Mutations in a helical minibinder against a Bacillaceae cupin

A site made mostly of loops poses an awkward chemical problem: exposed backbone, prolines, aromatic rings and charges lie side by side, and a binder must cover the nonpolar groups without leaving polar ones unpaired. Here such a site, on the mannose-6-phosphate isomerase-like protein (cupin superfamily) from Bacillaceae, was the target of a 93-residue minibinder. All structures and effects on binding were a prediction model's presumably reasonable guesses, and none was measured.

Target sequence: MNYIPNMYPQQHLYYANAPMYNYERQPVYWTPENAGHVNSNAAFPSFRGDDRIALRDYGPNPFTVNINEASKQNNNYRTALWTGPHLQVTLMSLKVGEDIGLEMHPNVDQFLRIEQGQGTVQMGKSRDRLNFVRNVGDDSAIMVPAGTWHNVTNTGNIPLKLYSIYAPPNHPFGTVHVTKAAAMAAERDYGYNNENTVVFDRSPNQWNSMRNY

Starting binder: SKNEDLMEVLIRAVRKYARWVRKGQVSAAFAREKIRRAIQFGKRQDEDDEPIDYDALLEELASAPDEDIADALERILRRLIAHYRAMRRRARQ

Backbone model:
């Protein structure tokens, strides 16, 4: 695991808010003559040693971050980074061949930006007519209007790193889904209420016709 | 079917905002507006011969006091689920 959570969240939050990837912290790499001996990675990993981003929800506080680095650092399927009353930023990582899953949000616009990798975006007016298809890679932006069926699939050979902005928010404050399975489970009501519990028939391997409980 | 897909989308949205209101994660005003938009979308898109009464849902949403919005959303959710189940039963013959 390349990410180590902060043991002292409140104290780390203060650091994370103040010093995250200040442009002045971009390293000037030393040459061997200037370093004189010291491992050049030691001089430059001061960014890395100091600059690890504690990936958690910082909203709605004022906040800055190198979103490319945060996206690349994130290995969870979804990590909420900033949740306010009007928009929400999440980081996502998709395994090779994994997709976000075909969905439509009737009440939110969504922006996604690819920070690393290759993917395919499908969009359309209905589940059966995804006629807007585009390949996307580094720096690609994807605009999904409310009411649009959409999916994003990792069609490359490395993890697809991206961030998403929902307007308004789409997930609870501080959401972390380590895996796609966890995210799918979170979309369902885990608490049983005989009138409020529905299992949607979306899988050919699911016999949902037997769900007249 | 497309109408079943529509009901699934609305059910997911209403359930999400009901949970968020219950947990204090969004205000009643915010949830009311977002679910109003979702129901109005459903009203525009629904092509079922026997659609749910969207105007009744909108009235229930609009008339609920802020203190009761989570309860109102849960009542709306129950109506959507009941309608969805009825649609599924009709499709089976």
């Amino acid at each position: 695991m390349n990410y180590i959570p902060n043991m002292y969240p409140q104290q780390h939050l203060y650091y994370a808010n103040a010093p995250m990837y200040n442009y002045e912290r971009q390293p000037v790499y030393w040459t061997p003559e200037n370093a004189g001996h010291v491992n050049s990675n030691a001089a430059f990993p001061s960014f890395r040693g100091d600059d690890r981003i504690a990936l958690r929800d910082y909203g709605p506080n004022p906040f800055t971050v190198n979103i490319n680095e945060a996206s690349k650092q994130n290995n969870n399927y979804r990590t909420a980074l900033w949740t306010g009353p009007h928009l929400q930023v999440t980081l996502m990582s998709l395994k090779v061949g994994e997709d976000i899953g075909l969905e439509m949000h009737p009440n939110v616009d969504q922006f996604l930006r690819i920070e690393q990798g290759q993917g395919t975006v499908q969009m359309g007016k209905s589940r059966d007519r995804l006629n807007f298809v585009r390949n996307v890679g580094d720096d690609s932006a994807i605009m999904v209007p409310a009411g649009t069926w959409h999916n994003v699939t990792n069609t490359g050979n490395i993890p697809l790193k991206l961030y998403s902005i929902y307007a308004p928010p789409n997930h609870p404050f501080g959401t972390v889904h380590v895996t796609k399975a966890a995210a799918m489970a979170a979309e369902r009501d885990y608490g049983y209420n005989n009138e409020n519990t529905v299992v949607f028939d979306r899988s050919p391997n699911q016999w949902n016709s037997m769900r007249n409980y | 079917s497309k109408n079943e897909d529509l009901m699934e989308v609305l059910i997911r949205a209403v359930r999400k905002y009901a949970r968020w209101v219950r947990k204090g994660q969004v205000s009643a005003a915010f949830a009311r507006e977002k679910i109003r938009r979702a129901i109005q979308f459903g009203k525009r898109q629904d092509e079922d011969d026997e659609p749910i009464d969207y105007d009744a849902l909108l009235e229930e949403l609009a008339s609920a006091p802020d203190e009761d919005i989570a309860d109102a959303l849960e009542r709306i959710l129950r109506r959507l689920i009941a309608h969805y189940r009825a649609m599924r039963r009709r499709a089976r013959q």

Each variant was made from, and compared with, the incumbent, the best design up to that point. All mutations were in the binder. The first incumbent was the starting design, which could not be placed reliably on the target.

The mutation p.Val9Ala shortened a helix 1 side chain whose partners were thus unknown. Computed binding went down. The variant also lacked a dependable pose, so contacts offered no explanation, and Val9 stayed.

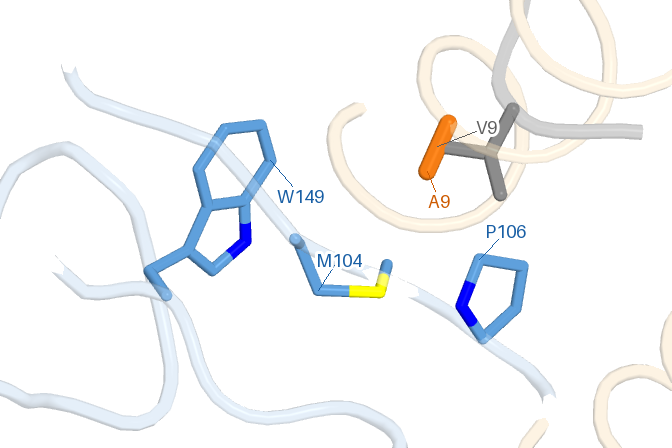
The p.Val9Ala site, with the old side chain gray, the new one orange, and target Met104, Pro106 and Trp149 blue. These views use one predicted model apiece and draw its polar contacts as dashes; the discussion ignores those that don't recur across predictions.

One turn along helix 1, p.Ala13Leu enlarged another residue with no assignable contacts. This was predicted to improve binding, and the variant became the incumbent. The binder now took a defined position, with Leu13 against target Pro106. Leucine probably reached a nonpolar ring that alanine was too short to cover.

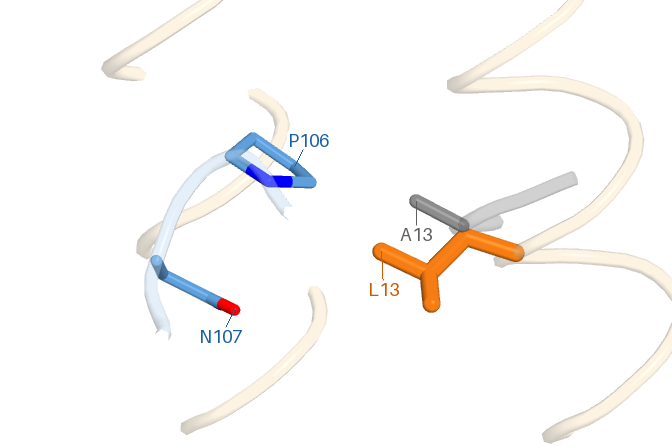
The p.Ala13Leu site with target Pro106 and Asn107.

In the loop after helix 1, p.Val26Ala trimmed a valine that had no consistent target partner. Predicted affinity fell, and valine was retained. Ala26 grazed target Pro172, while binder Tyr17 and Lys34 gained hydrogen bonds to target Asn170 and binder Arg37 met target Pro168. Lys34 lost its bond to the backbone of target Pro169. These exchanges did not clearly explain the decline.

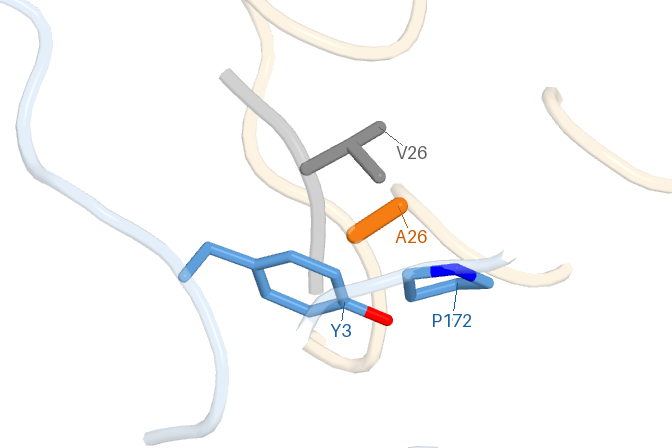
The p.Val26Ala site with target Tyr3 and Pro172.

The mutation p.Glu4Asp shortened a helix 1 acid that made no lasting contact with the target. Computed binding was essentially unchanged, and the incumbent stood. Asp4 likewise found no partner, although binder Arg12 now lay against target Pro204. Keeping the same charge at an unengaged position presumably altered little.

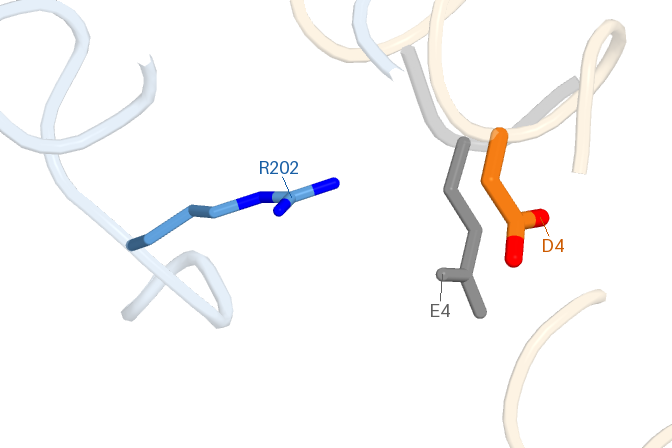
The p.Glu4Asp site with target Arg202.

In helix 2, p.Phe41Ile replaced a ring that rested on target Met104, Pro106 and Gly147. Predicted affinity fell sharply, so Phe41 stayed. The variant could no longer be placed with confidence. Isoleucine is also hydrophobic, but its shorter, branched side chain probably could not span the patch as the flat ring had.

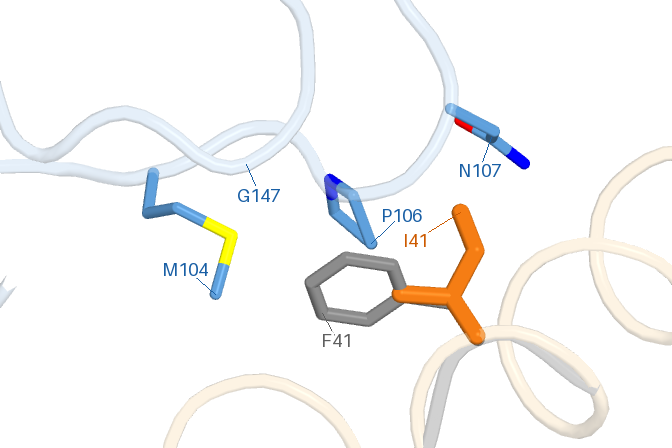
The p.Phe41Ile variant laid onto the earlier pose, with target Met104, Pro106, Asn107 and Gly147.

The loop mutation p.Gln25Glu put a charge on a residue lying against target Pro172. Computed binding went up, and Glu25 was carried forward. It still touched Pro172, but the binder shifted: its Val26 met target Met20, and its Ser27 formed hydrogen bonds to the backbone of target Pro19 and Met20. The benefit may have come from this reseating of the loop, since glutamate itself gained no salt bridge.

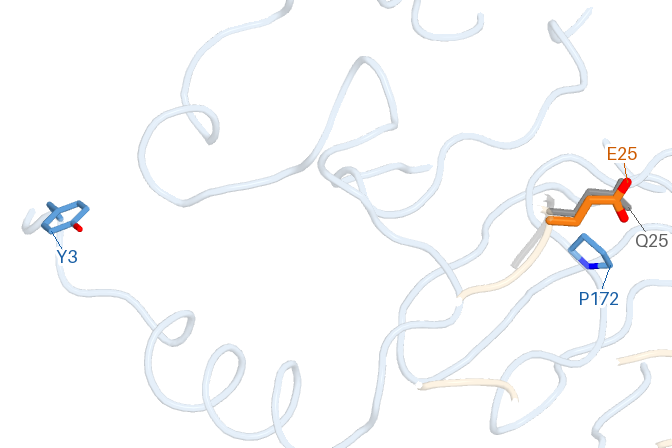
The p.Gln25Glu site with target Tyr3 and Pro172.

The next variant combined p.Val26Ala, at the valine now touching target Met20, with p.Tyr84Phe, at a helix 4 tyrosine lying on target Val198 and Phe200. The pair was predicted to impair binding severely and was dropped. No reliable pose remained. Lost loop packing, the missing hydroxyl or both could have been responsible; the earlier alanine substitution, made in a different pose, could not settle this.

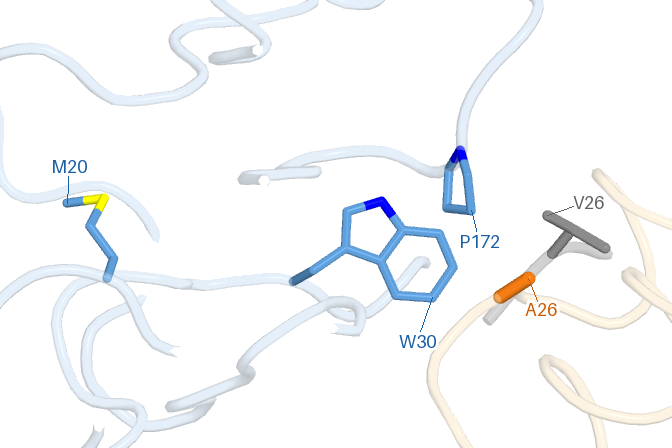
The p.Val26Ala site with target Met20, Trp30 and Pro172.

Also in helix 4, p.Ile81Lys changed a residue nestled against target Asn196 and Val198. Computed binding went down steeply, and isoleucine was kept. The binder's placement became uncertain, plausibly because a flexible, charged side chain is costly to bury where a compact hydrocarbon had fitted.

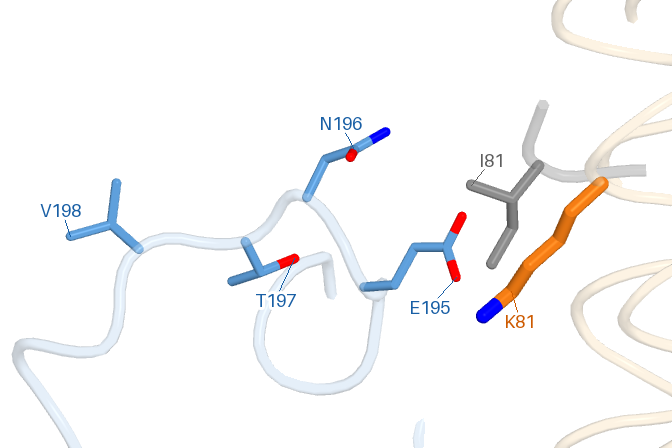
The p.Ile81Lys site with target Glu195, Asn196, Thr197 and Val198.

The helix 4 mutations p.Leu77Gln and p.Tyr84Leu came together. Leu77 had touched target Asn196, and Tyr84 had covered target Val198 and Phe200. Predicted affinity fell, and neither was adopted. In the shifted pose, both new residues lacked steady partners. Binder Arg37 gained target Pro168, but binder Asp5, Glu8 and Val26 parted from target Trp149, Phe200 and Met20, respectively. Looser helix 4 packing was a likely cause, though the two mutations could not be separated.

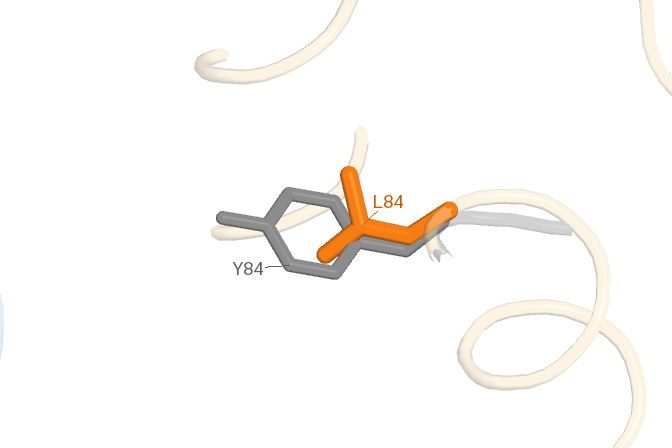
The p.Tyr84Leu site, with the old binder laid onto the new pose and no target residue near enough to draw.

In helix 2, p.Lys34Gln altered a lysine that leaned on target Asn107, hydrogen-bonded to it through the binder's backbone, and also bonded to the backbone of target Pro169. Predicted affinity rose greatly, making this the incumbent. The binder resettled, with the Gln34 side chain hydrogen-bonded to Asn107 and binder Phe30 against target Pro168. A neutral amide, able both to donate and to accept hydrogen bonds, probably matched the asparagine better.

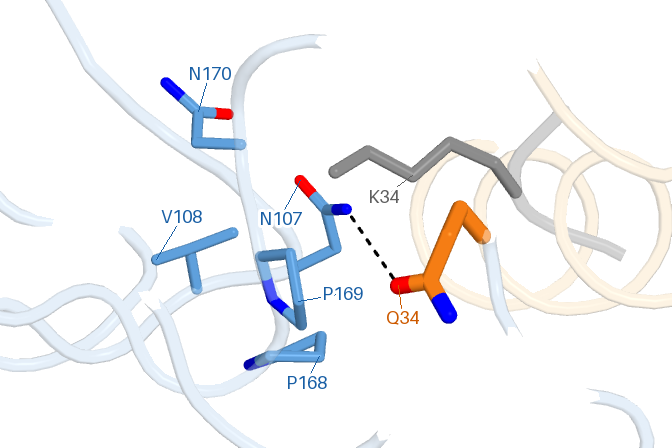
The p.Lys34Gln site with target Asn107, Pro168, Pro169 and Asn170.

The mutation p.Lys16Trp put a large ring at a helix 1 position that then had no persistent target contact. It was predicted to impair binding greatly and was discarded. With no trustworthy pose, the cause remained unclear, although added bulk or lost positive charge may have mattered.

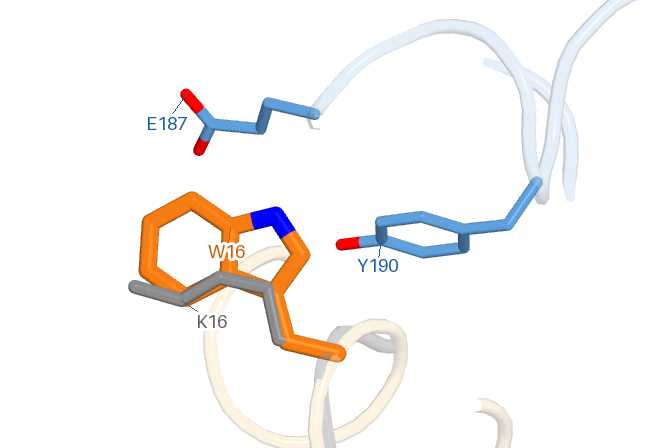
The p.Lys16Trp variant laid onto the earlier pose, with target Glu187 and Tyr190.

With p.Gln34Pro, the helix 2 amide bonded to target Asn107 gave way to proline. Computed binding went far down, and Gln34 remained. Position 34 now bonded to Asn107 only through its backbone. The binder moved, gaining a salt bridge from Asp5 to target Arg202 and contact between Val26 and target Pro172, while its Phe30 left target Pro168. Loss of the amide probably contributed, as may proline's tendency to distort helices.

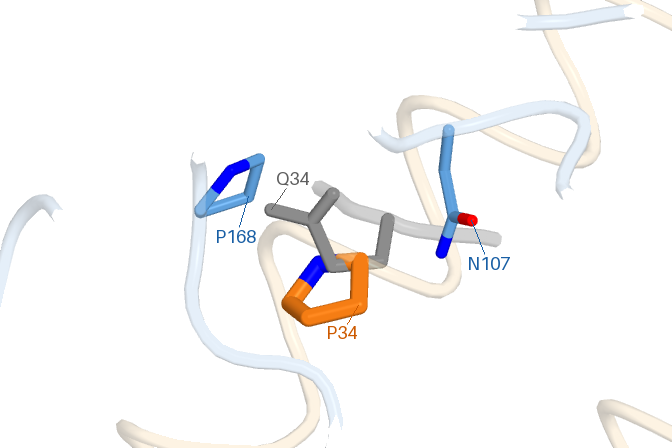
The p.Gln34Pro site with target Asn107 and Pro168.

The mutation p.Gln34Leu exchanged the same partner of target Asn107 for a similarly sized hydrocarbon. A large fall in predicted affinity left the incumbent in place. No convincing pose emerged. Because leucine suits helices well, this pointed to the side-chain hydrogen bond as the likely advantage of glutamine.

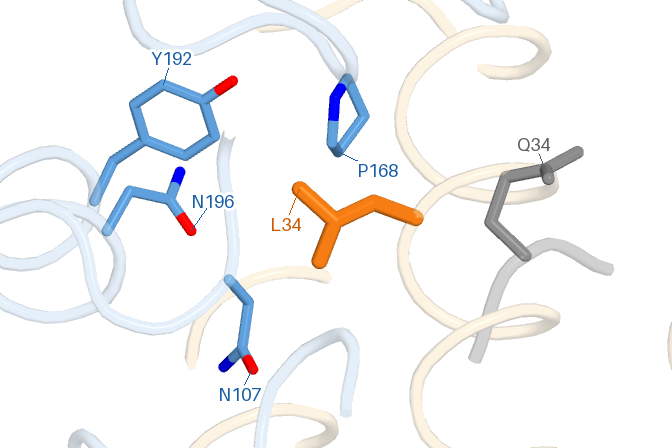
The p.Gln34Leu site with target Asn107, Pro168, Tyr192 and Asn196.

Another variant joined p.Glu4Leu in helix 1 with p.Ile69Met in helix 4; neither original residue had steadily touched the target. Computed binding went up, and both were carried forward. Leu4 only brushed target Asp201 and Met69 had no regular partner, but the pose adjusted and binder Arg88 gained a hydrogen bond to the backbone of target Val199. Removing an acid near Asp201 may have eased repulsion, or methionine may have altered the binder's own packing. Neither mutation was tested alone.

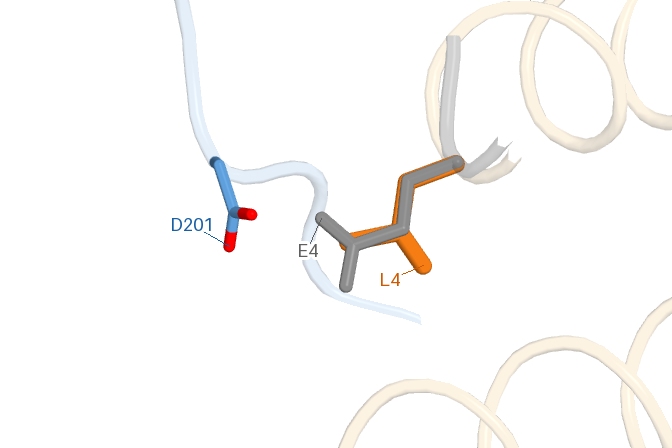
The p.Glu4Leu site with target Asp201.

In the loop, p.Val26Ile added a carbon to the valine resting on target Met20. This was predicted to impair binding and was not kept. Ile26 held no stable contact with the target, suggesting that the larger side chain fitted this spot less well.

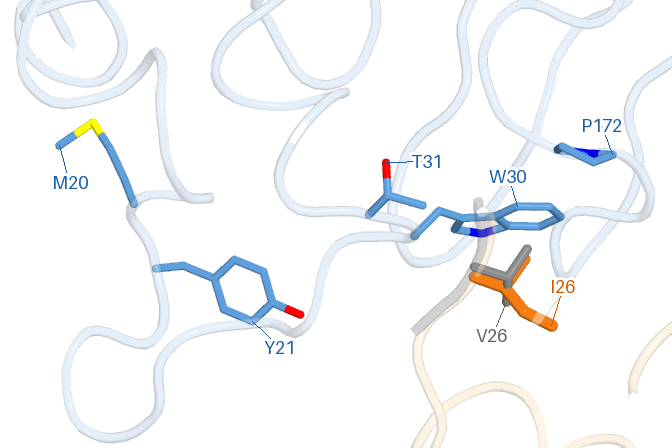
The p.Val26Ile site with target Met20, Tyr21, Trp30, Thr31 and Pro172.

The best design overall carried p.Glu4Leu, p.Ala13Leu, p.Gln25Glu, p.Lys34Gln and p.Ile69Met. Its predicted binding was far better than that of the starting design, and its interface was modelled with confidence.

Final binder: SKNLDLMEVLIRLVRKYARWVRKGEVSAAFAREQIRRAIQFGKRQDEDDEPIDYDALLEELASAPDEDMADALERILRRLIAHYRAMRRRARQ

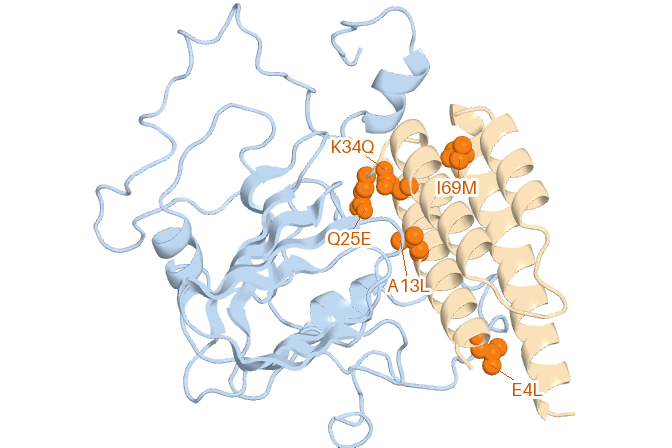
The whole final complex, with the target pale blue, the binder pale orange, and side chains that differ from the start as orange spheres.

Taken together, the predictions favored well-fitted nonpolar side chains over the target patch formed by Met104, Pro106 and Trp149: valine at binder position 9, leucine at 13 and an aromatic ring at 41. They favored Ile81 and Tyr84 on a second patch, at target Val198 and Phe200, although Tyr84 was changed only alongside other residues. Glutamine was preferred at position 34, facing target Asn107, as were glutamate at 25 and valine at 26, against target Pro172 and Met20. Modelled salt bridges, mostly untested by mutation, joined binder Asp5 and Glu8 to target Arg127, and binder Arg15, Lys16 and Arg88 to target Asp189, Glu187 and Asp201, respectively. The predictions argued against alanine at 9, isoleucine at 41, lysine at 81, tryptophan at 16, a smaller or larger side chain at 26, and loss of the hydrogen-bonding amide at 34.